The target is the effector component of propane 2-monooxygenase from the Terrabacteria group.

Target sequence: MSSMQFGAATEFSNKCGVTLMNTPIGRVVAEVMGAKEGVELTEYPSMIRVDGVKLLSFDYDELTEALGEEFDGSIFEEISSTHYGRMVHLDDKTMLFASPEDAAEYIGFDLTAK

Starting antibody Fv: VH: QVQLQESGPGLVKPSETLSLTCTVSGFSGIPLTIHWVRQAPGKGLEWLGVINPLLRPYYNTPFTSRLTISVDTSKNQFSLKLSSVTAADTAVYYCARLFVFDPPHWGQGTLVTVSS VL: EIVLTQSPDFQSVTPKEKVTITCRASQSVSNKLHWYQQKPDQSPKLLIKHANELESGIPSRFSGSGSGTDFTLTINSLEAEDAATYYCQQSRGKRYTFGQGTKLEIK

In silico complex, binder last:
Amino acid sequence: MSSMQFGAATEFSNKCGVTLMNTPIGRVVAEVMGAKEGVELTEYPSMIRVDGVKLLSFDYDELTEALGEEFDGSIFEEISSTHYGRMVHLDDKTMLFASPEDAAEYIGFDLTAK
Amino acid sequence: QVQLQESGPGLVKPSETLSLTCTVSGFSGIPLTIHWVRQAPGKGLEWLGVINPLLRPYYNTPFTSRLTISVDTSKNQFSLKLSSVTAADTAVYYCARLFVFDPPHWGQGTLVTVSS
Amino acid sequence: EIVLTQSPDFQSVTPKEKVTITCRASQSVSNKLHWYQQKPDQSPKLLIKHANELESGIPSRFSGSGSGTDFTLTINSLEAEDAATYYCQQSRGKRYTFGQGTKLEIK
């Protein structure tokens, strides 16, 4: 229970998450991420939600090995739809941060402007 | 918790087709990448091929004309067929999940002898 | 095809000594090089992943190094239970390969 009144506990979201297609590729990504600490999976008929604490890191080398096919940012974009948190696309991974401040060190621009 | 078990005939005649099944348990609902590896008596490990979650097989080059790897996803059963076998195909055959970001899982291996 | 060549093929070693096994790849495999131990009548067992990451449950006397084409497995202070055959394996592409193996025996 959060309140603007003095003494009330303020709830913080330190969560981030992405919605993936429930396809063979999406399921491989979900399984890899779901084995990691703090990651929760919610499966729907057409989608899989991946929720993490503070950071989700989608390492392309790891996903390529799990899939047995090349996995890159283009494929990640094809299978993902909505997300919450700040997403950063790098050459070798996609990172999804709960906090924009944590994401700032991975790009050369101020993320708080977005 | 994941278990892989190879099964099939232990003896195959030359020129016939070697046929093996790998049954995977301890998994539910998610396609697997399963590799096949063999080892001739007293020799090293030889990678044969793989089938990935997109149902795409990849074969070691010398085997592309003789080897078929497939899966029945409804049963989590993976199949290996090697045609036109000779004595050189006598080996222990393994199925394995070689994903090193988790502990890898190997079957116990099954010996197949090619002899008339 | 990426060929992995191990050296030596065979080594007889005194307990407590340091053992070094090398693996050379015919083309770069980046860090996608792994080391397995196999004892007679057993399935292979992963020791080192991604060139230098020790697998959980493996004694710290095992270590790996290298990148690209040249890789080394080191056993510091060999123990009797380390008598086995050792294989390097690459996973860079869709088609994996194993080295030919290095057999270690105890003197």
């Amino acid at each position: 229970m959060s309140s603007m009144q003095f003494g009330a506990a303020t709830e913080f979201s330190n969560k981030c998450g992405v919605t993936l297609m429930n396809t063979p590729i999406g399921r491989v990504v979900a399984e890899v991420m779901g084995a990691k600490e703090g990651v929760e999976l919610t499966e729907y008929p057409s989608m899989i939600r991946v929720d993490g604490v503070k950071l989700l890191s989608f390492d392309y080398d790891e996903l390529t090995e799990a899939l047995g096919e090349e996995f890159d940012g283009s494929i990640f974009e094809e299978i993902s739809s909505t997300h919450y948190g700040r997403m950063v696309h790098l050459d070798d991974k996609t990172m999804l941060f709960a906090s924009p401040e944590d994401a700032a060190e991975y790009i050369g621009f101020d993320l708080t402007a977005k | 918790q994941v278990q892989l078990q190879e099964s099939g005939p232990g003896l195959v005649k030359p020129s016939e087709t070697l046929s093996l099944t790998c049954t995977v348990s301890g998994f539910s609902g998610i396609p697997l990448t399963i590799h096949w590896v063999r080892q001739a008596p007293g020799k090293g490990l030889e990678w044969l091929g793989v089938i990935n979650p997109l149902l795409r097989p990849y074969y070691n080059t010398p085997f592309t004309s003789r080897l078929t790897i497939s899966v029945d996803t409804s049963k989590n059963q993976f199949s290996l067929k090697l045609s036109s076998v000779t004595a050189a195909d006598t080996a222990v055959y393994y199925c394995a999940r070689l994903f090193v970001f988790d502990p890898p899982h190997w079957g116990q291996g099954t010996l197949v002898t090619v002899s008339s | 095809e990426i060929v992995l060549t191990q050296s030596p093929d065979f080594q007889s070693v005194t307990p407590k000594e340091k053992v070094t096994i090398t693996c050379r790849a015919s083309q770069s495999v980046s860090n996608k090089l792994h080391w397995y131990q196999q004892k007679p009548d057993q399935s292979p067992k992963l020791l080192i992943k991604h060139a230098n990451e020790l697998e959980s449950g493996i004694p710290s006397r095992f270590s790996g190094s290298g990148s690209g084409t040249d890789f080394t497995l080191t056993i510091n202070s060999l123990e009797a239970e380390d008598a086995a055959t050792y294989y390097c394996q690459q996973s860079r592409g869709k088609r994996y390969t194993f080295g030919q193996g290095t057999k270690l025996e105890i003197k």

All structures and changes in binding described here were computed, with none measured in the lab.

With the starting sequence as the baseline, H:Y58V/H:R97L sharply lowered predicted affinity. (H: and L: mark the heavy and light chains, each numbered sequentially; target residues have no prefix.) H:Y58 in CDR-H2 had packed against E69 and hydrogen-bonded to it, while H:R97 had only grazed E31. The mutant could not be placed reliably, perhaps because valine has neither tyrosine's reach nor its hydroxyl.

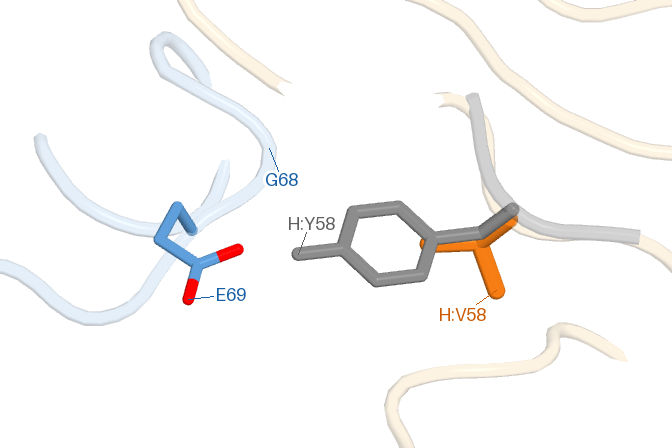
H:Y58V beside G68 and E69, with the old side chain in gray, the new one in orange and target residues in blue. In every panel, a dashed line is a polar contact in that particular model; the description keeps to bonds found in a majority of the models.

In a couple of words, the prediction for H:F27H/H:R56H/L:K32A was much worse. H:R56 had formed a salt bridge with E69 and L:K32 another with D61, whereas H:F27 had hardly reached E31. No dependable pose emerged, but removing two positive charges from opposite an acidic surface was a likely cause.

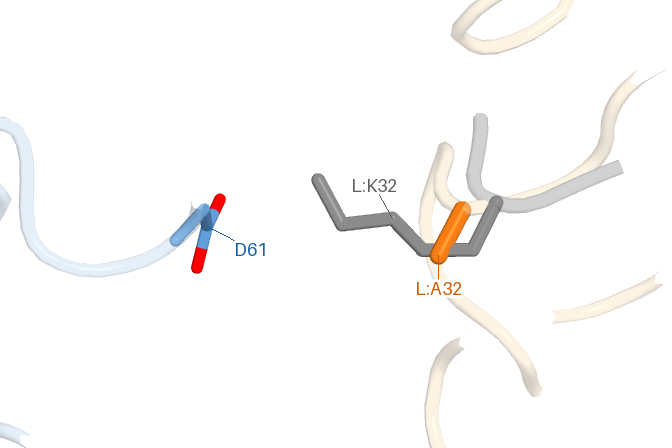
L:K32A shown with target residue D61.

H:I30T/L:A51T/L:K94N was evaluated for its effect on binding, and the computed call was strongly unfavorable. H:I30 in CDR-H1 had rested against E31, L:K94 had brushed G68 and E69, and L:A51 had made no steady contact. The binding mode became uncertain, and these modest contacts did not explain so large a drop.

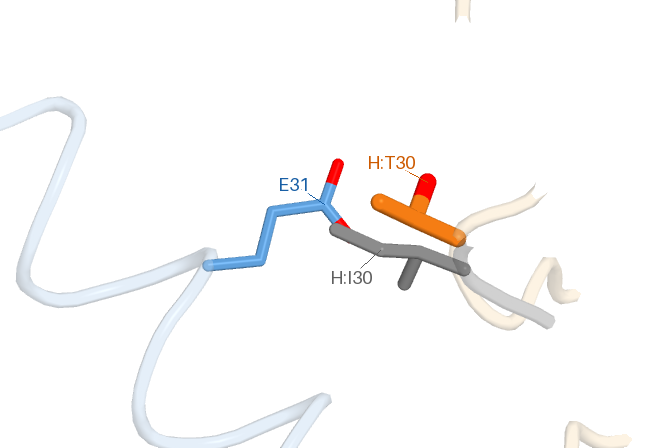
H:I30T near target residue E31, with the mutant laid onto the parent's pose.

Relative to the parent sequence, still the starting Fv, H:P31E/H:P53W greatly reduced modelled affinity. H:P53 had nestled against the hydrophobic V28 and L67, and H:P31 had just touched R27. The mutant had no convincing pose. Tryptophan may have been too bulky for that spot, and replacing two prolines may have loosened the loops.

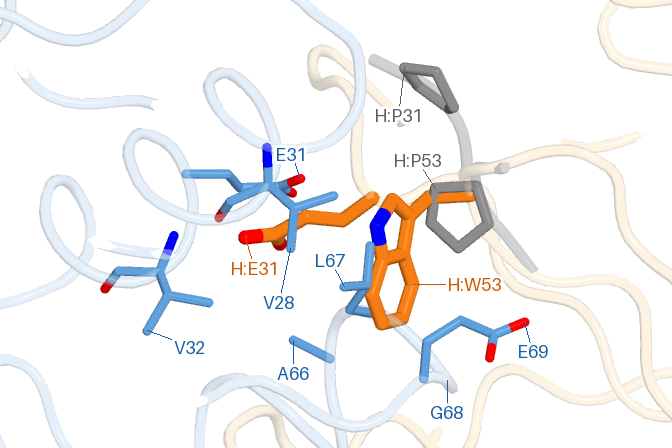
H:P53W and H:P31E laid onto the parent's pose, near target residues including V28, E31 and L67.

I would sum up the forecast for H:N52L/H:F99N as far worse. H:N52 had hydrogen-bonded to E69 and the backbone of G68, bonds a leucine side chain cannot make. H:F99 in CDR-H3 had lain against V32, E62, E65 and A66. With no trustworthy structure for the mutant, either loss could have been responsible.

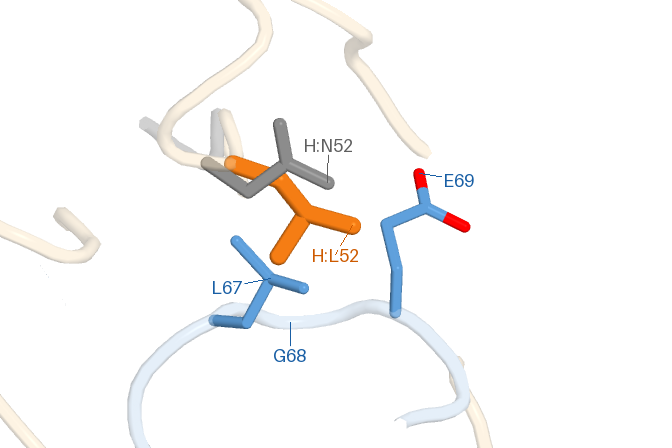
H:N52L on the parent's pose, alongside target residues L67, G68 and E69.

For H:G29K/H:L54H/H:F99H, the predicted effect on binding was very unfavorable. H:L54 had packed against I25 and L67, H:F99 had bridged two target helices, and H:G29 had skimmed R27. The new contacts could not be determined, but the more polar histidine plausibly suited the greasy I25 and L67 less well than leucine did.

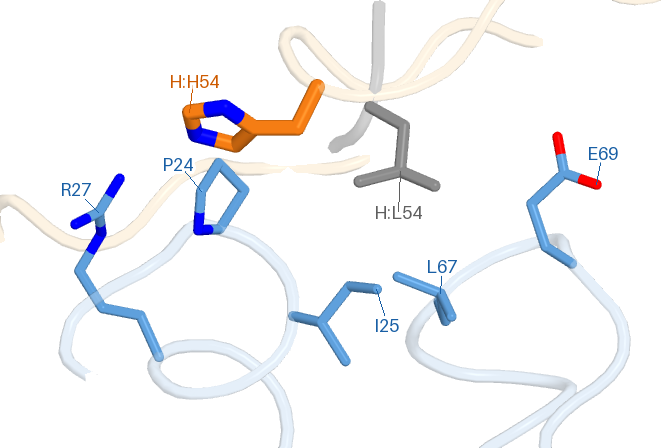
H:L54H on the parent's pose, with target residues including P24, I25 and L67.

Against the parent sequence, H:I30V/H:F101Y raised predicted affinity. The smaller H:V30 only brushed R27 and E31, where isoleucine had packed against E31. In CDR-H3, H:Y101 lay against E62 and E65 just as phenylalanine had. A hydroxyl may suit those acidic surroundings, although no new hydrogen bond appeared and neither mutation was tested alone. Both were carried forward.

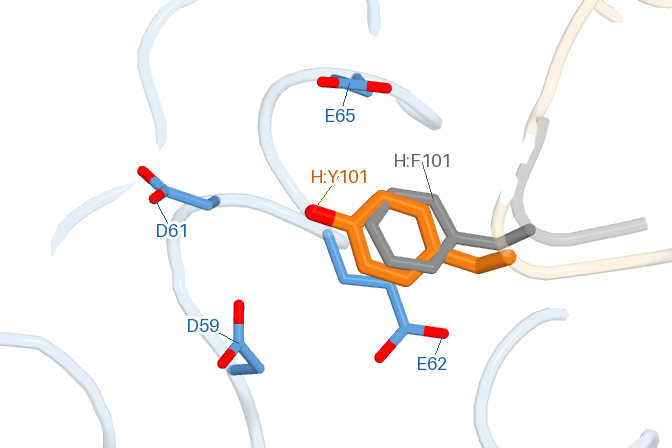
H:F101Y among target residues D59, D61, E62 and E65.

The short verdict on H:Y58I/H:Y101V was much worse predicted binding. The two tyrosines had covered E69, E62 and E65, with H:Y58 also donating a hydrogen bond to E69. The mutant found no reliable position on the target, suggesting that short, branched hydrocarbons could not stand in for one or both rings.

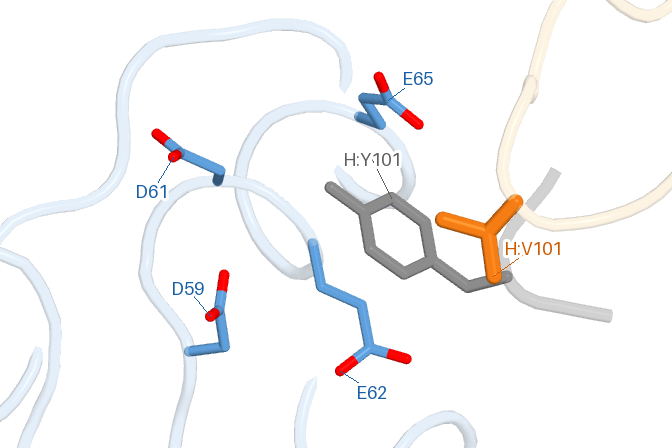
H:Y101V among target residues D59, D61, E62 and E65.

When H:L54N/H:Y58I/L:S91N was assessed, the computed call was strongly unfavorable. H:N54 traded packing against L67 for hydrogen bonds to R27 and E31, H:I58 lost touch with E69, and L:N91 bonded to E65 as serine had. The pose shifted, bringing H:L55 onto V28 and L67 but breaking the bonds from H:T33 to A66 and from H:N52 to G68 and E69. The new contacts apparently did not make up for the old network.

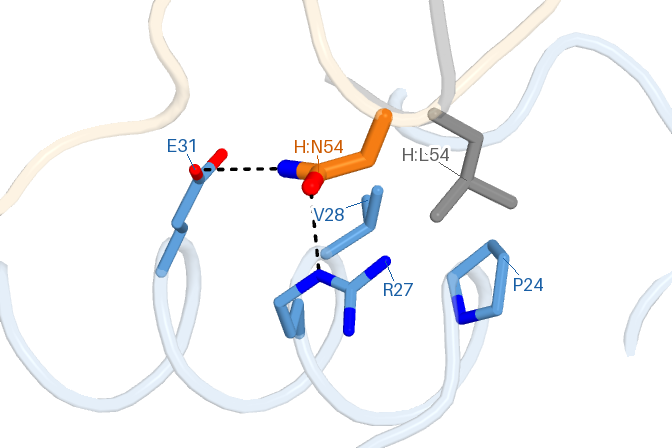
H:L54N with target residues P24, R27, V28 and E31, the parent laid onto the new pose.

Compared with the parent sequence, H:F27N/H:Y58A cut expected affinity steeply. H:F27 had no steady contact in this parent, while alanine removed the ring and hydroxyl that H:Y58 had offered E69. The pose was unresolved. Suspicion again fell on losing the tyrosine, though H:F27 might have helped shape its own loop.

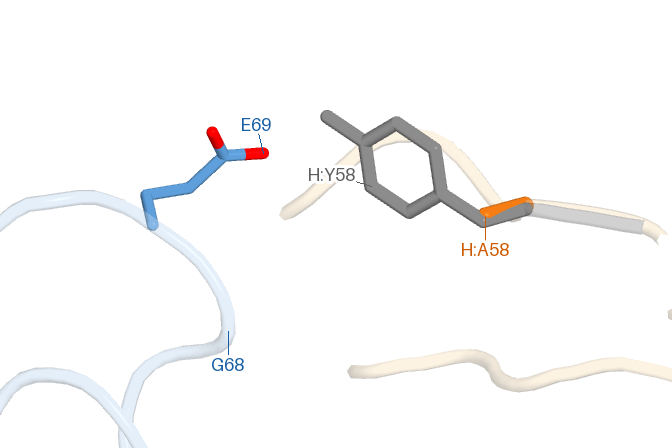
H:Y58A on the parent's pose, next to target residues G68 and E69.

Put briefly, H:P31L/H:F99S/L:K94L was predicted to be far worse. In a shifted pose, H:L31 packed against E31 and V32 instead of V28, and H:S99 replaced the ring's broad packing with a hydrogen bond to E65. L:L94 touched E69 and E70 but could not keep lysine's salt bridge to E69. H:N52 also let go of G68 and E69, and H:P53 left V28, so the cost may have come from disturbing CDR-H2.

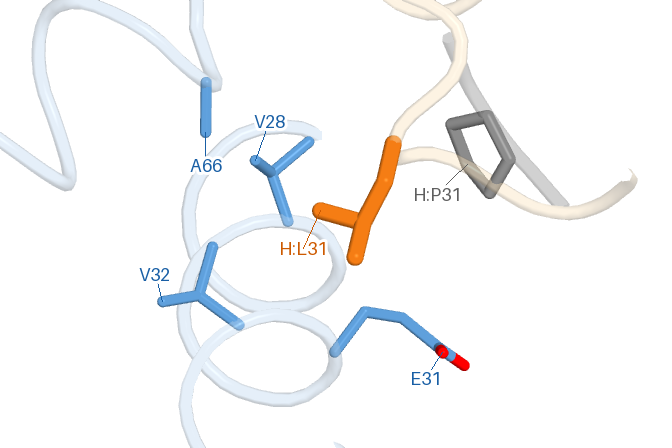
H:P31L with target residues V28, E31, V32 and A66, the parent laid onto the new pose.

H:V30L/H:Y101F was evaluated next, and its modelled effect was unfavorable. H:L30 packed against E31, which valine had only brushed, and H:F101 kept the contacts with E62 and E65. The contacts did not explain the decline, but nearly reversing the earlier pair suggested that valine, the tyrosine hydroxyl or both had been useful.

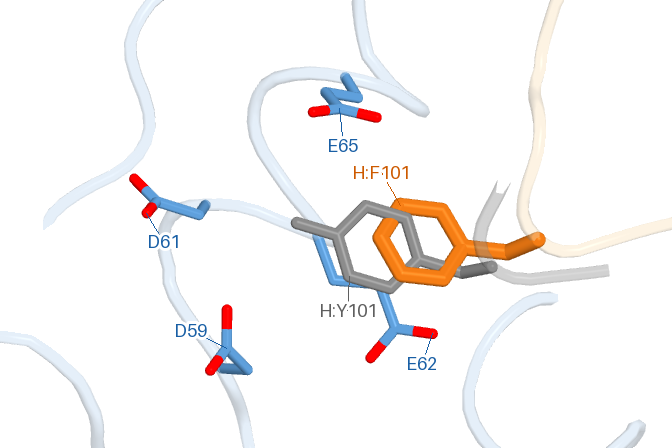
H:Y101F among target residues D59, D61, E62 and E65.

With the parent sequence as the baseline, H:F99Y/L:S91D lowered predicted affinity by a wide margin. H:F99 had packed against E62, E65 and A66, and L:S91 in CDR-L3 had hydrogen-bonded to E65. No credible complex resulted. Aspartate could have repelled E65, or the added hydroxyl on H:Y99 could have lacked room.

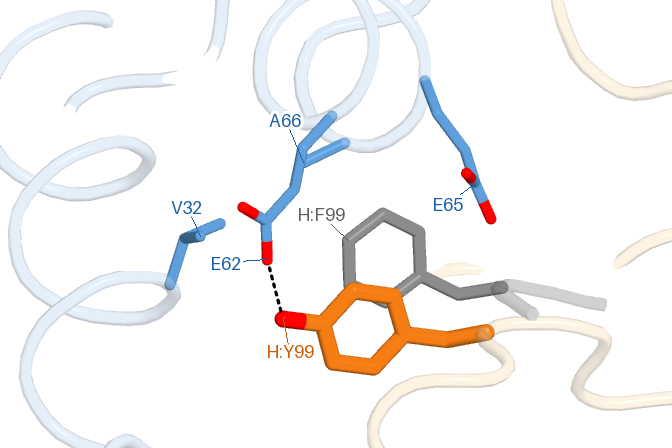
H:F99Y with target residues V32, E62, E65 and A66.

If I had to sum up the prediction for H:P31L/H:T33N in a word, it would be better. In CDR-H1, H:N33 hydrogen-bonded to the backbone of E65, where threonine had bonded to that of A66. H:L31 gave up proline's contact with V28 without finding another, while H:F27 settled against E31. The longer amide or a loop freed of proline may have improved the fit. Both mutations joined the parent sequence.

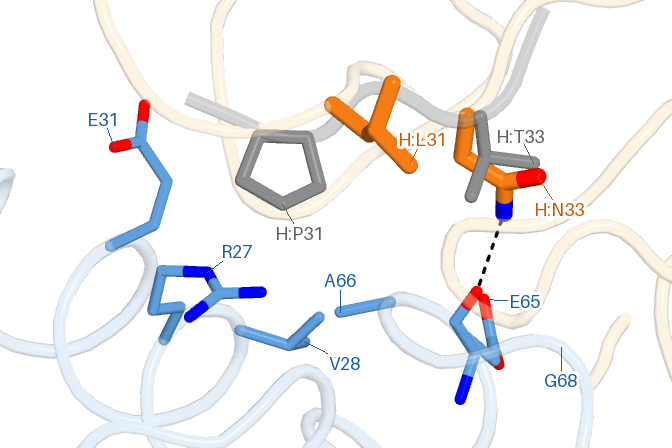
H:T33N and H:P31L with target residues including V28, E31, E65 and A66.

The computed call on H:F27L/H:N52D was heavily unfavorable. H:L27 barely reached E31, and H:D52 lost the hydrogen bonds to G68 and E69. Nearby, H:L54 slid from I25 and L67 to P24, and H:R56 stopped packing against E69. Aspartate resembles asparagine in shape but swaps a hydrogen bond donor for a negative charge, probably a poor trade beside a glutamate.

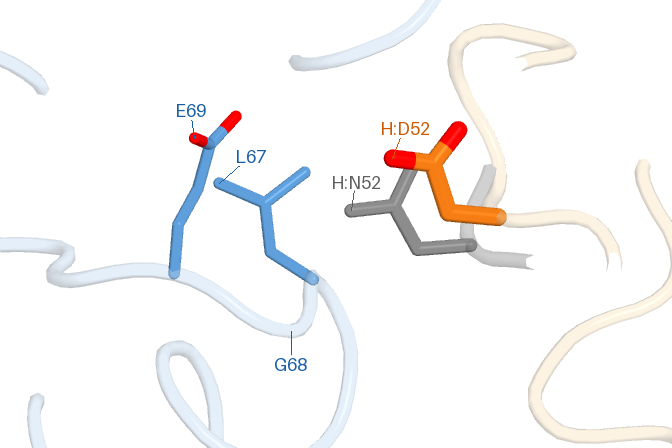
H:N52D beside target residues L67, G68 and E69.

Set against the parent sequence, H:F99S/H:V100T/L:K94H increased modelled affinity. H:S99 gave up the ring's packing, but H:T100 hydrogen-bonded to E65 through both backbone and side chain, where valine had only grazed it. L:H94 exchanged the E69 salt bridge for a bond to the G68 backbone and still packed against E69. H:L31 gained V28 and V32 as H:F27 left E31. Since H:F99S had also appeared in a much poorer mutant, its value may depend on its neighbors. All three mutations were kept.

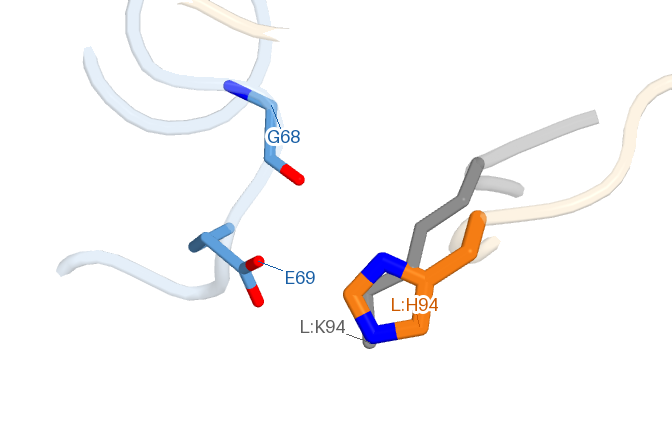
L:K94H beside target residues G68 and E69.

In a word, the prediction for H:L31I/L:H94K was neutral. H:I31 lost leucine's packing against V28, E31 and V32, while L:K94 regained the E69 salt bridge in place of the G68 bond. The changes may have offset each other, or each may have mattered little. The parent sequence stayed as it was.

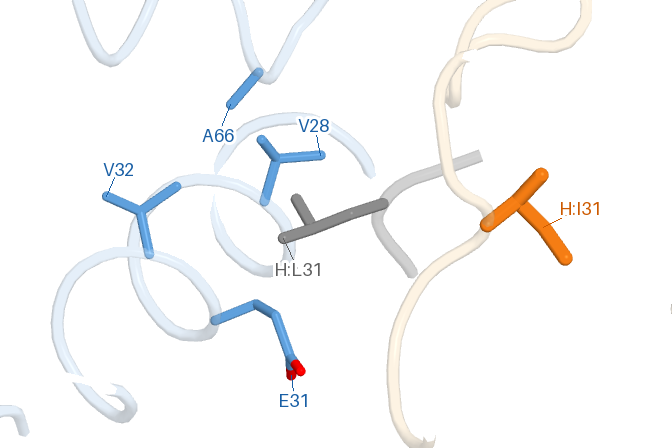
H:L31I with target residues V28, E31, V32 and A66.

The best design overall carried H:I30V/H:P31L/H:T33N/H:F99S/H:V100T/H:F101Y/L:K94H. It had a confidently modelled interface and was predicted to bind far better than the starting Fv.

Final sequence: VH: QVQLQESGPGLVKPSETLSLTCTVSGFSGVLLNIHWVRQAPGKGLEWLGVINPLLRPYYNTPFTSRLTISVDTSKNQFSLKLSSVTAADTAVYYCARLSTYDPPHWGQGTLVTVSS VL: EIVLTQSPDFQSVTPKEKVTITCRASQSVSNKLHWYQQKPDQSPKLLIKHANELESGIPSRFSGSGSGTDFTLTINSLEAEDAATYYCQQSRGHRYTFGQGTKLEIK

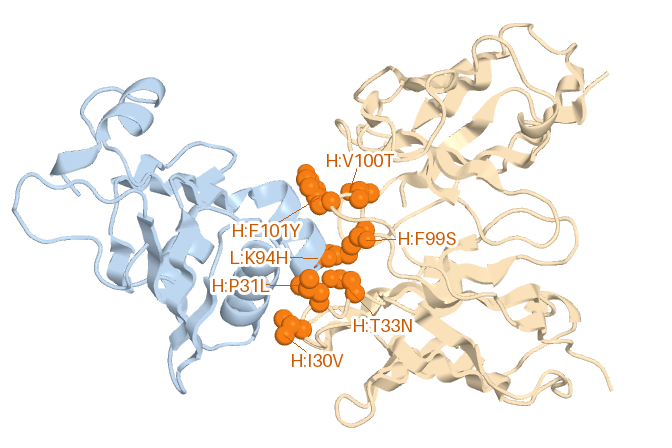
The final complex, with the target in pale blue, the binder in pale orange and side chains that differ from the start as orange spheres.

The predictions favored hydrogen bond donors and positive charges along the target's acidic stretch from D61 to E69. H:N52, H:R56 and H:Y58 surrounded E69 with an amide, a cation and an aromatic hydroxyl, and L:K32 paired with D61. The polar H:N33 and H:T100 bonded to E65, while H:Y101 laid its ring against D61, E62 and E65. Histidine and lysine both appeared workable at L:94.

They also favored compact hydrophobic side chains on the patch formed by I25, V28, V32 and L67, served by H:V30, H:L31, H:P53 and H:L54. A ring at H:99 was dispensable, at least alongside H:T100 and L:H94.

Because mutations always came in groups, the warnings about single positions are inferences. The predictions argued against acidic residues at H:52 or L:91, bulk at H:53, polar residues at H:54, and removing the charges of H:R56 and L:K32 together. Above all, they favored keeping H:N52 and H:Y58 on E69, since every mutant that replaced either was predicted to bind far worse.